# Nanobody side chains against a Eubacterium minor capsid protein

The target is a minor capsid protein from Eubacterium: MENDLIAYIAEHVPALKDKIKPVYTSELEQPSMVYGTTPMTTGVVNQTQLNLKILAKDYDACKAMIDAVICALDMSSDMTYRLYRGIRFRATLAGGGEPVAPEAGGSEYFEATLYFIINWRKRNVTG

The starting binder is a nanobody (VHH): QGQLVESGGGLVQPGGSLRLSCADAGDFFYFYSMAWYRQAPGKERELVARINILGGTYYADFVKGRFTISRDNAKSTLYLQMNSLKPEDTAMYYCARLETTRRGERYRYWGQGTRVTVSA

The two are predicted to dock like this:
């Protein structure tokens, strides 16, 4: 499920291609986005919270990336599930999306956190 | 949830060393920047060191070279290695998780603190 969601984001936001990493990659090239998930409910349709943290050099770059990710993922006005690779899913923005300036003297990047609720199921499930 | 519990404080002679630990009981330790602050009696709480989610560090001018901040994401634990301790390092040391509201406002989630006393 996570790999399919990350691939979907990279396909619809090309600037993030190869720039989306889990947070453990501190010794590698700095990513533009990191992610994590929290399971919420399971059943015929699963519900998972997807947390995304955008890392950008300045406010404008951060805001542009926020807008691009929301445009790609937020399906609040669309009741239809998307078929993608191994899943059927529908993503809804649950909060976040305000750039936060770097702390003085330390971090050199703006960051923003986006929270999505993902309703999903495996594509091969007959039900 | 997300309680922070500091440990490792104590009494030490000048020039000595201590290692502070901060265990994060929360689910997403790796998702947050973390920091150590300190507060001496009668003074305001001040930043000691900060480490971001990518491992980049920042140190206040008064502690550079003597202290090292680090994190272990697998153990959800933040560390502060303190060497060459001086009497002016005597303070309550607080772990902080650097969180952001859904509206983008920064705030600190504080631990309860661990006391460090440096005296001859």

The site is a face of beta strands, including target V34 to T38 and N51 to L55, bordered by loops. The binder's CDR1 lies on the strands, while CDR2 and CDR3 also reach the loop around target E103. Numbering is sequential along each chain, with no antibody scheme. All structures and outcomes here are predictions, untested by experiment.

Each candidate makes one replacement in the baseline, meaning the best binder so far.

## 1. F31E

Binder F31, in CDR1, rests against target V34, Y35, N51, L52, K53 and T113, with a backbone hydrogen bond to K53. Glutamate here is predicted to be severely damaging, so the baseline stays. No reliable pose emerges, but a likely cost is burying a charge where a nonpolar ring sat, even with target K53 nearby.

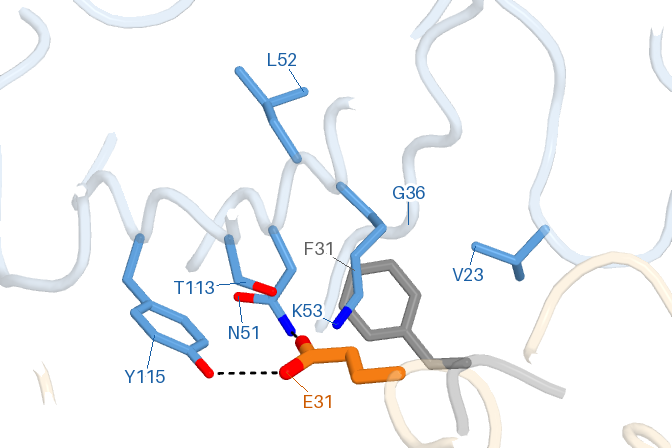
F31E near target N51, L52 and K53, with the old side chain gray, the new one orange and target residues blue. Only one of the repeated predictions is pictured each time, with dashes for its possible hydrogen bonds; the discussion ignores those that don't recur across predictions.

## 2. R50G

In CDR2, binder R50 forms a salt bridge with target E103 and a hydrogen bond to the A104 backbone. Glycine is predicted to be damaging and is dropped. The complex is uncertain, though removing the side chain would presumably forfeit both interactions.

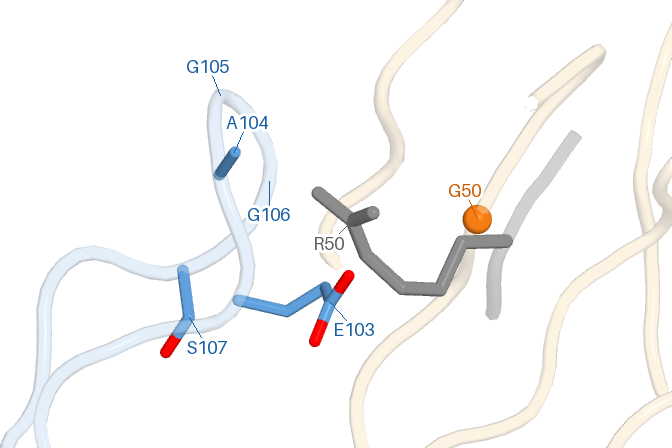
R50G beside target E103, A104 and G105.

## 3. N52L

Leucine replaces binder N52, a CDR2 residue touching target Y109. The predicted effect is damaging, and N52 stays. Without a dependable pose, one can only infer that this spot prefers a small polar amide to a hydrocarbon of similar size.

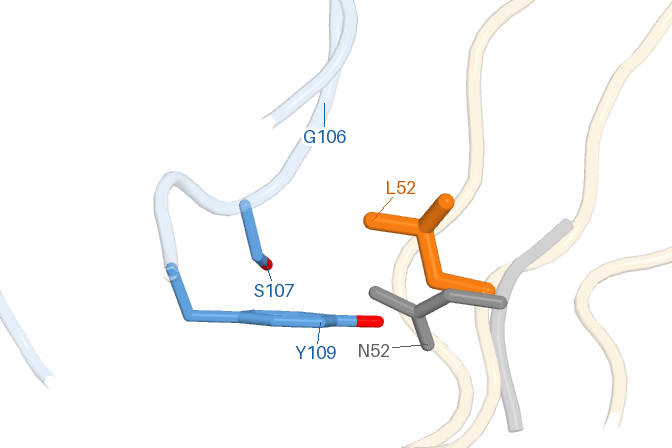
N52L with target G106, S107 and Y109.

## 4. L54F

Binder L54, also in CDR2, sits against target Q30, P31 and L55. Phenylalanine is predicted to be highly damaging and is not kept. Its contacts cannot be assigned with confidence. Both residues are hydrophobic, so the ring's bulk or shape is the likelier problem.

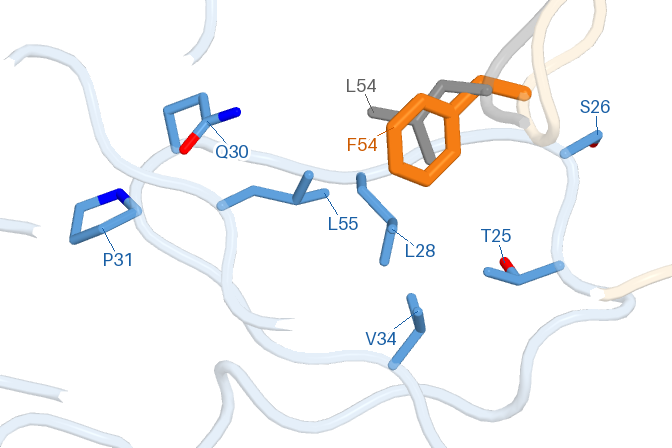
L54F among target L28, Q30, P31 and L55.

## 5. N52F

This candidate puts phenylalanine at binder N52, next to target Y109. It is predicted to be damaging, leaving the baseline unchanged. Aromatic rings can stack, but no trustworthy pose shows that here. As with leucine, losing the polar amide may be the cost.

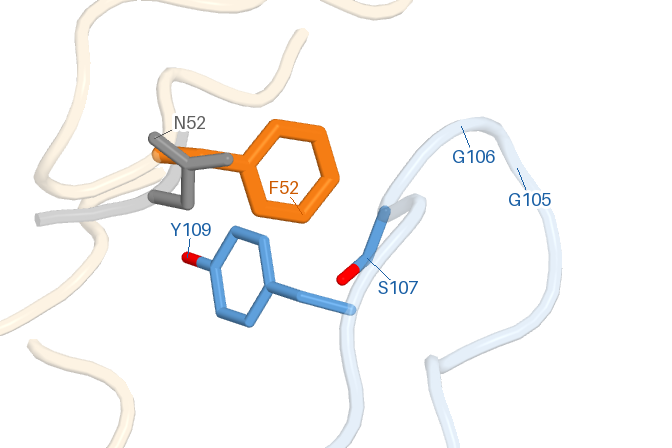
N52F near target G105, S107 and Y109.

## 6. F31T

Threonine replaces binder F31, whose contacts span the strands carrying target V34 and N51. The replacement is predicted to be strongly damaging and is discarded. The binder's placement is unclear, but a short, branched side chain probably cannot cover the same surface.

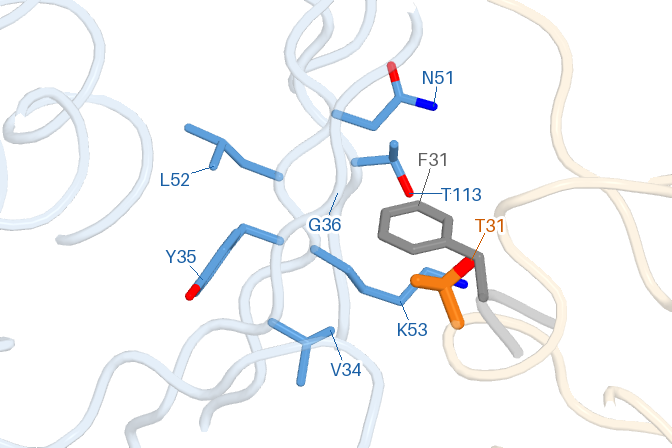
F31T facing target V34, Y35, N51 and K53.

## 7. F31S

Binder F31, lying against target Y35 and L52, becomes serine. This is predicted to be very damaging, and F31 remains. No credible pose results. Small, polar serine would plausibly leave the space over the strands unfilled.

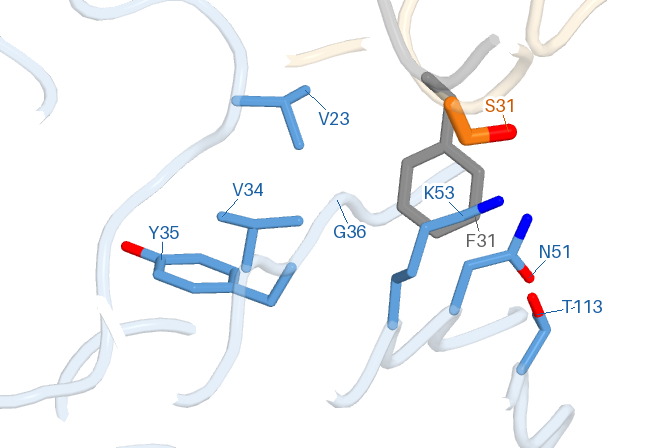
F31S with target V34, Y35, N51 and K53.

## 8. F31L

Leucine takes the place of binder F31 on the patch around target V34, Y35 and L52. It is predicted to be severely damaging and is set aside, with no reliable geometry to inspect. Hydrophobicity alone seems insufficient, and leucine's forked end may have an unsuitable shape or reach.

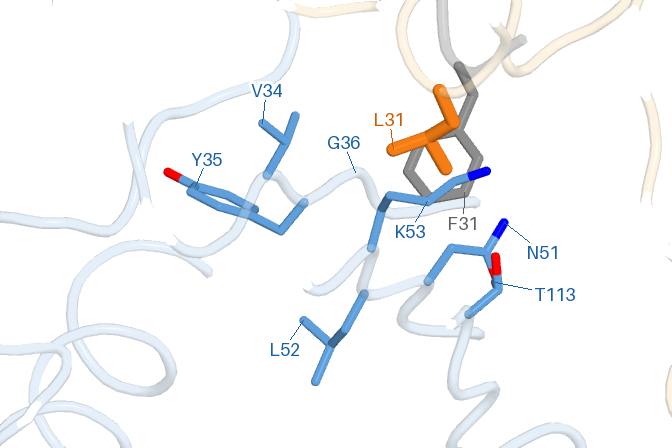
F31L over target V34, Y35, L52 and K53.

## 9. R50W

Tryptophan replaces binder R50, the partner of target E103 and the A104 backbone. The change is predicted to be damaging, so arginine stays. The pose is unresolved, but since glycine and tryptophan both lose ground, arginine's charge and hydrogen bonding probably matter more than its volume.

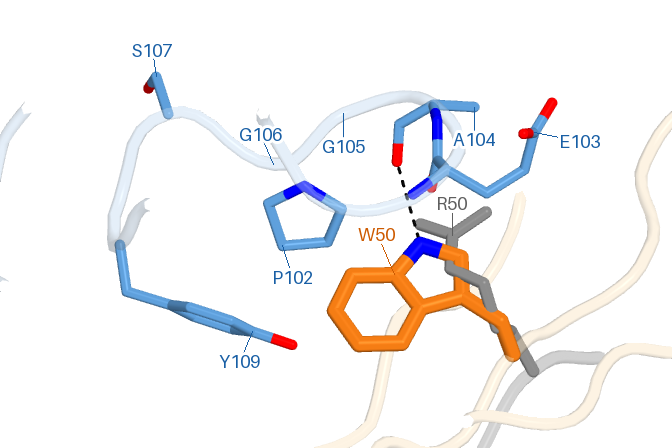
R50W alongside target E103, A104 and Y109.

## 10. R102Y

In CDR3, binder R102 leans on target Y115 and hydrogen bonds to the A94 backbone. Tyrosine is predicted to be tolerated, with essentially no change, so the baseline stands.

Binder Y102 touches target G95 and Y115, and its backbone hydrogen bonds to that of G96. Trading one hydrogen bond for another may explain the even result, and the positive charge appears dispensable.

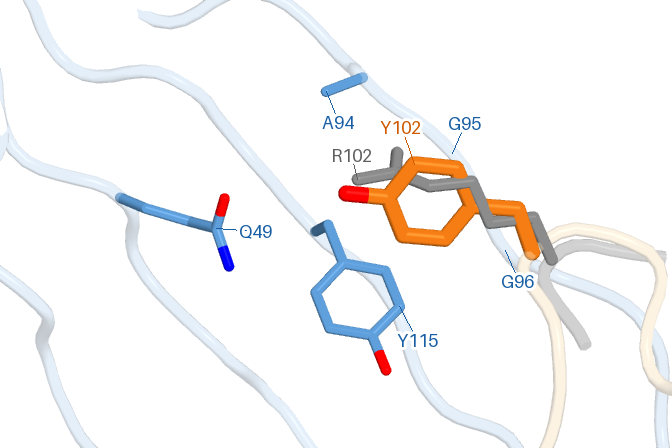
R102Y near target A94, G95, G96 and Y115.

## 11. R102P

Proline replaces binder R102, removing the arginine that meets target A94 and Y115. The replacement is predicted to be strongly advantageous, and this candidate becomes the baseline.

Binder P102 nestles against target G95, T113 and Y115 and makes a backbone-to-backbone hydrogen bond with E98. Nearby, binder T100 gains contact with target V100 and a backbone hydrogen bond to T113. Further away, binder Y30 shifts from target V23 to P22, binder F31 loses target T113, and binder L54 loses target P31.

Proline restricts its own backbone, so it may hold CDR3 in a shape that suits this glycine-rich stretch, where the target's main chain is easy to approach. The benefit could come from this wider resettling as well as from the ring's own contacts.

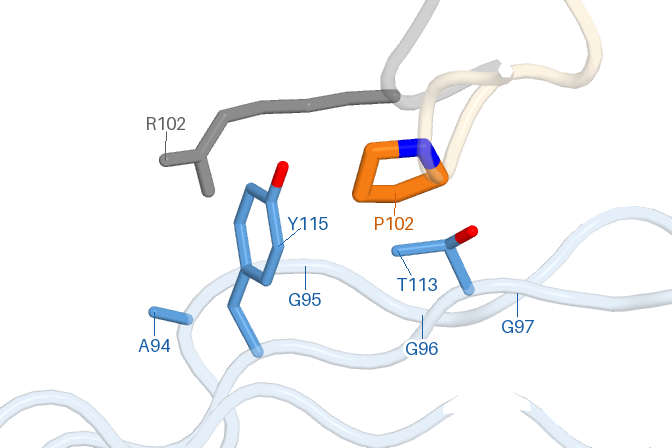
R102P with target G95, G96, T113 and Y115.

## 12. L54F

In the baseline carrying P102, binder L54 is surrounded by target Y24, L28, L55 and Y109. Phenylalanine in this setting is predicted to be highly damaging, and leucine is retained. No convincing pose is found. The same result in both backgrounds suggests that there is little room for a rigid ring.

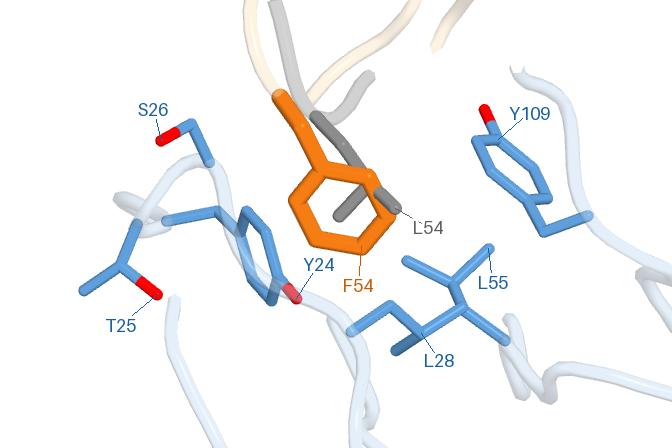
L54F laid onto the earlier design's pose, with target Y24, L28, L55 and Y109.

## 13. I53Y

Binder I53, in CDR2, contacts target V34, K53 and L55 and has a backbone hydrogen bond to Y109. Tyrosine is predicted to be severely damaging and is not carried forward. Its position is uncertain, but a long phenol may crowd strands that accommodate the more compact isoleucine.

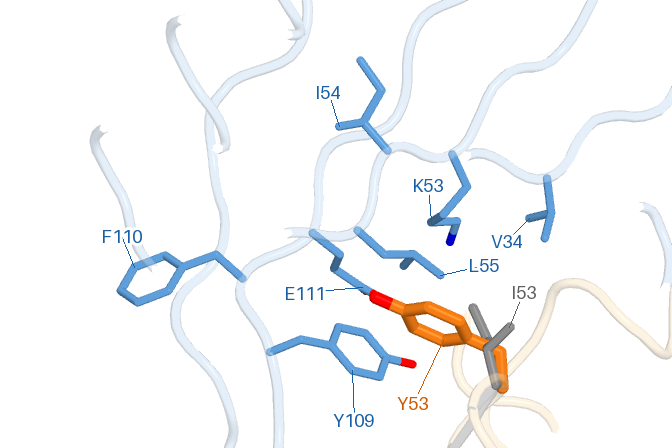
I53Y laid onto the earlier design's pose, with target V34, K53, L55 and Y109.

## 14. F31Q

Glutamine replaces binder F31, which now touches target V34, Y35, N51, L52 and K53. The predicted effect is strongly damaging, so the baseline holds. There is no dependable pose. Glutamine has length and flexibility, which points to its polar tip as the likely mismatch.

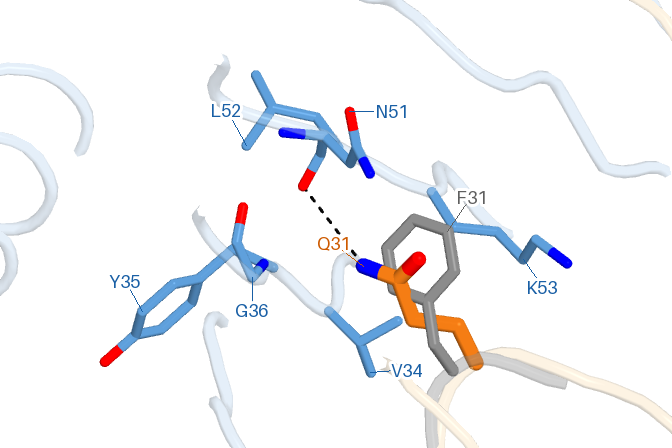
F31Q against target V34, Y35, N51 and L52.

## 15. F31S

Serine replaces binder F31 over target V34, Y35 and L52, this time with binder P102 present. It is predicted to be very damaging and is dropped. The binder cannot be placed reliably, and the altered CDR3 apparently does not make up for lost packing in CDR1.

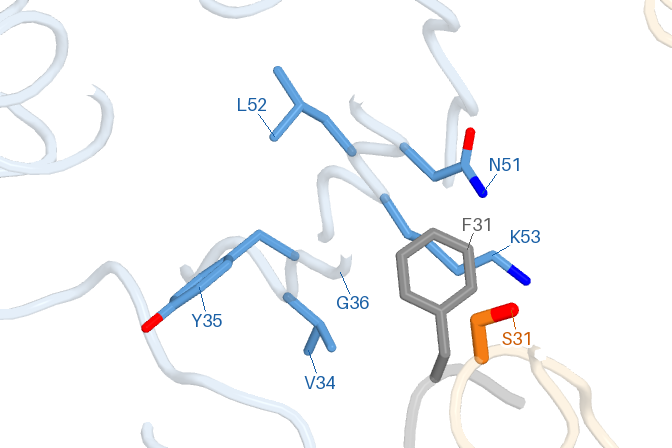
F31S beside target V34, Y35, L52 and K53.

## 16. F28I

Binder F28, in CDR1, lies on target G36 and T37. Isoleucine is predicted to be damaging, so F28 stays.

Binder I28 only grazes target T38, N51 and Y115. Binder Y30 picks up target V23 and G36 but loses P22 and its hydrogen bond to the Y35 backbone. Binder F31 loses target V34, while binder N52 gains a hydrogen bond to target S107. A flat ring probably suits the surface at glycine better than a branched side chain does, helping to seat the rest of CDR1.

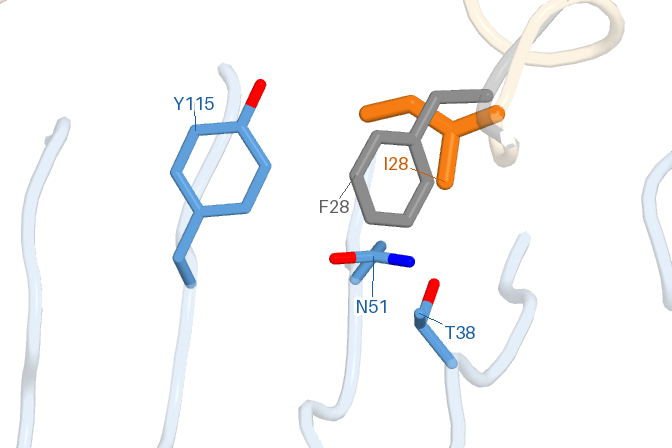
F28I with the old binder laid onto the new pose, near target T38, N51 and Y115.

## 17. F31M

Methionine replaces binder F31 against target V34, Y35, N51, L52 and K53. It is predicted to be advantageous and joins P102 in the baseline.

Binder M31 keeps the packing against target V34, Y35, N51 and L52 and makes a backbone hydrogen bond to K53. Binder P102 gains target G96, while binder F28 loses target T37. Methionine is long, unbranched and nonpolar, so it may follow the strand surface in a way leucine cannot, without the cost of burying a polar tip.

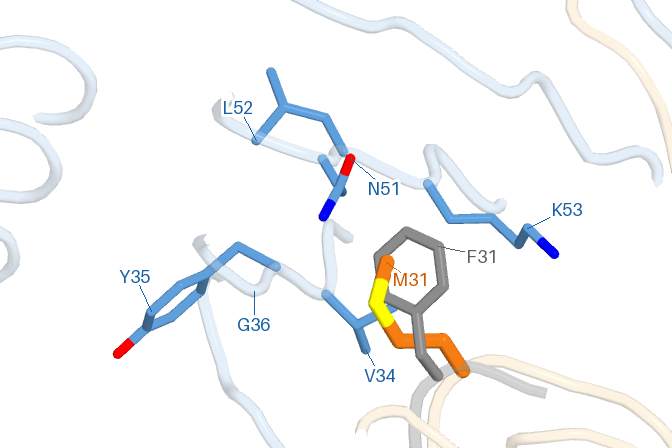
F31M with target V34, Y35, N51, L52 and K53.

## The final design

The best design overall carries R102P and F31M: QGQLVESGGGLVQPGGSLRLSCADAGDFFYMYSMAWYRQAPGKERELVARINILGGTYYADFVKGRFTISRDNAKSTLYLQMNSLKPEDTAMYYCARLETTPRGERYRYWGQGTRVTVSA

Together, these replacements are predicted to be strongly advantageous over the start, although the modelled interface is only moderately confident.

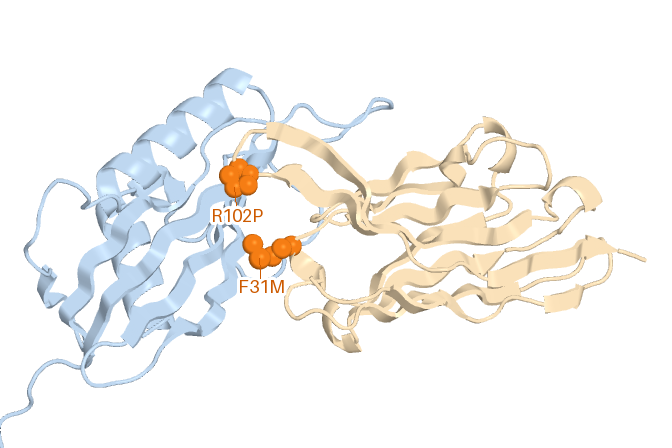
The whole final complex, with the target pale blue, the binder pale orange and the side chains changed by F31M and R102P as orange spheres.

## What this target wants from a binder

On the strands, the predictions favor nonpolar side chains of particular shapes. Binder position 31 does best with methionine, followed by phenylalanine, while leucine and the polar or acidic residues tried are strongly disfavored. They also favor keeping the ring at binder F28 and the aliphatic I53 and L54, where the aromatic replacements are very costly.

Along the acidic loop, they favor positive and polar partners. In the final model, binder R50 forms a salt bridge with target E108, and binder N52 hydrogen bonds to the same residue. Avoid removing the charge at 50 or making 52 hydrophobic. Binder R106 and R108 pair with target E103, though no candidate tests them.

Beside target G95 and Y115, the predictions favor compact, rigid proline at binder position 102 over arginine or tyrosine.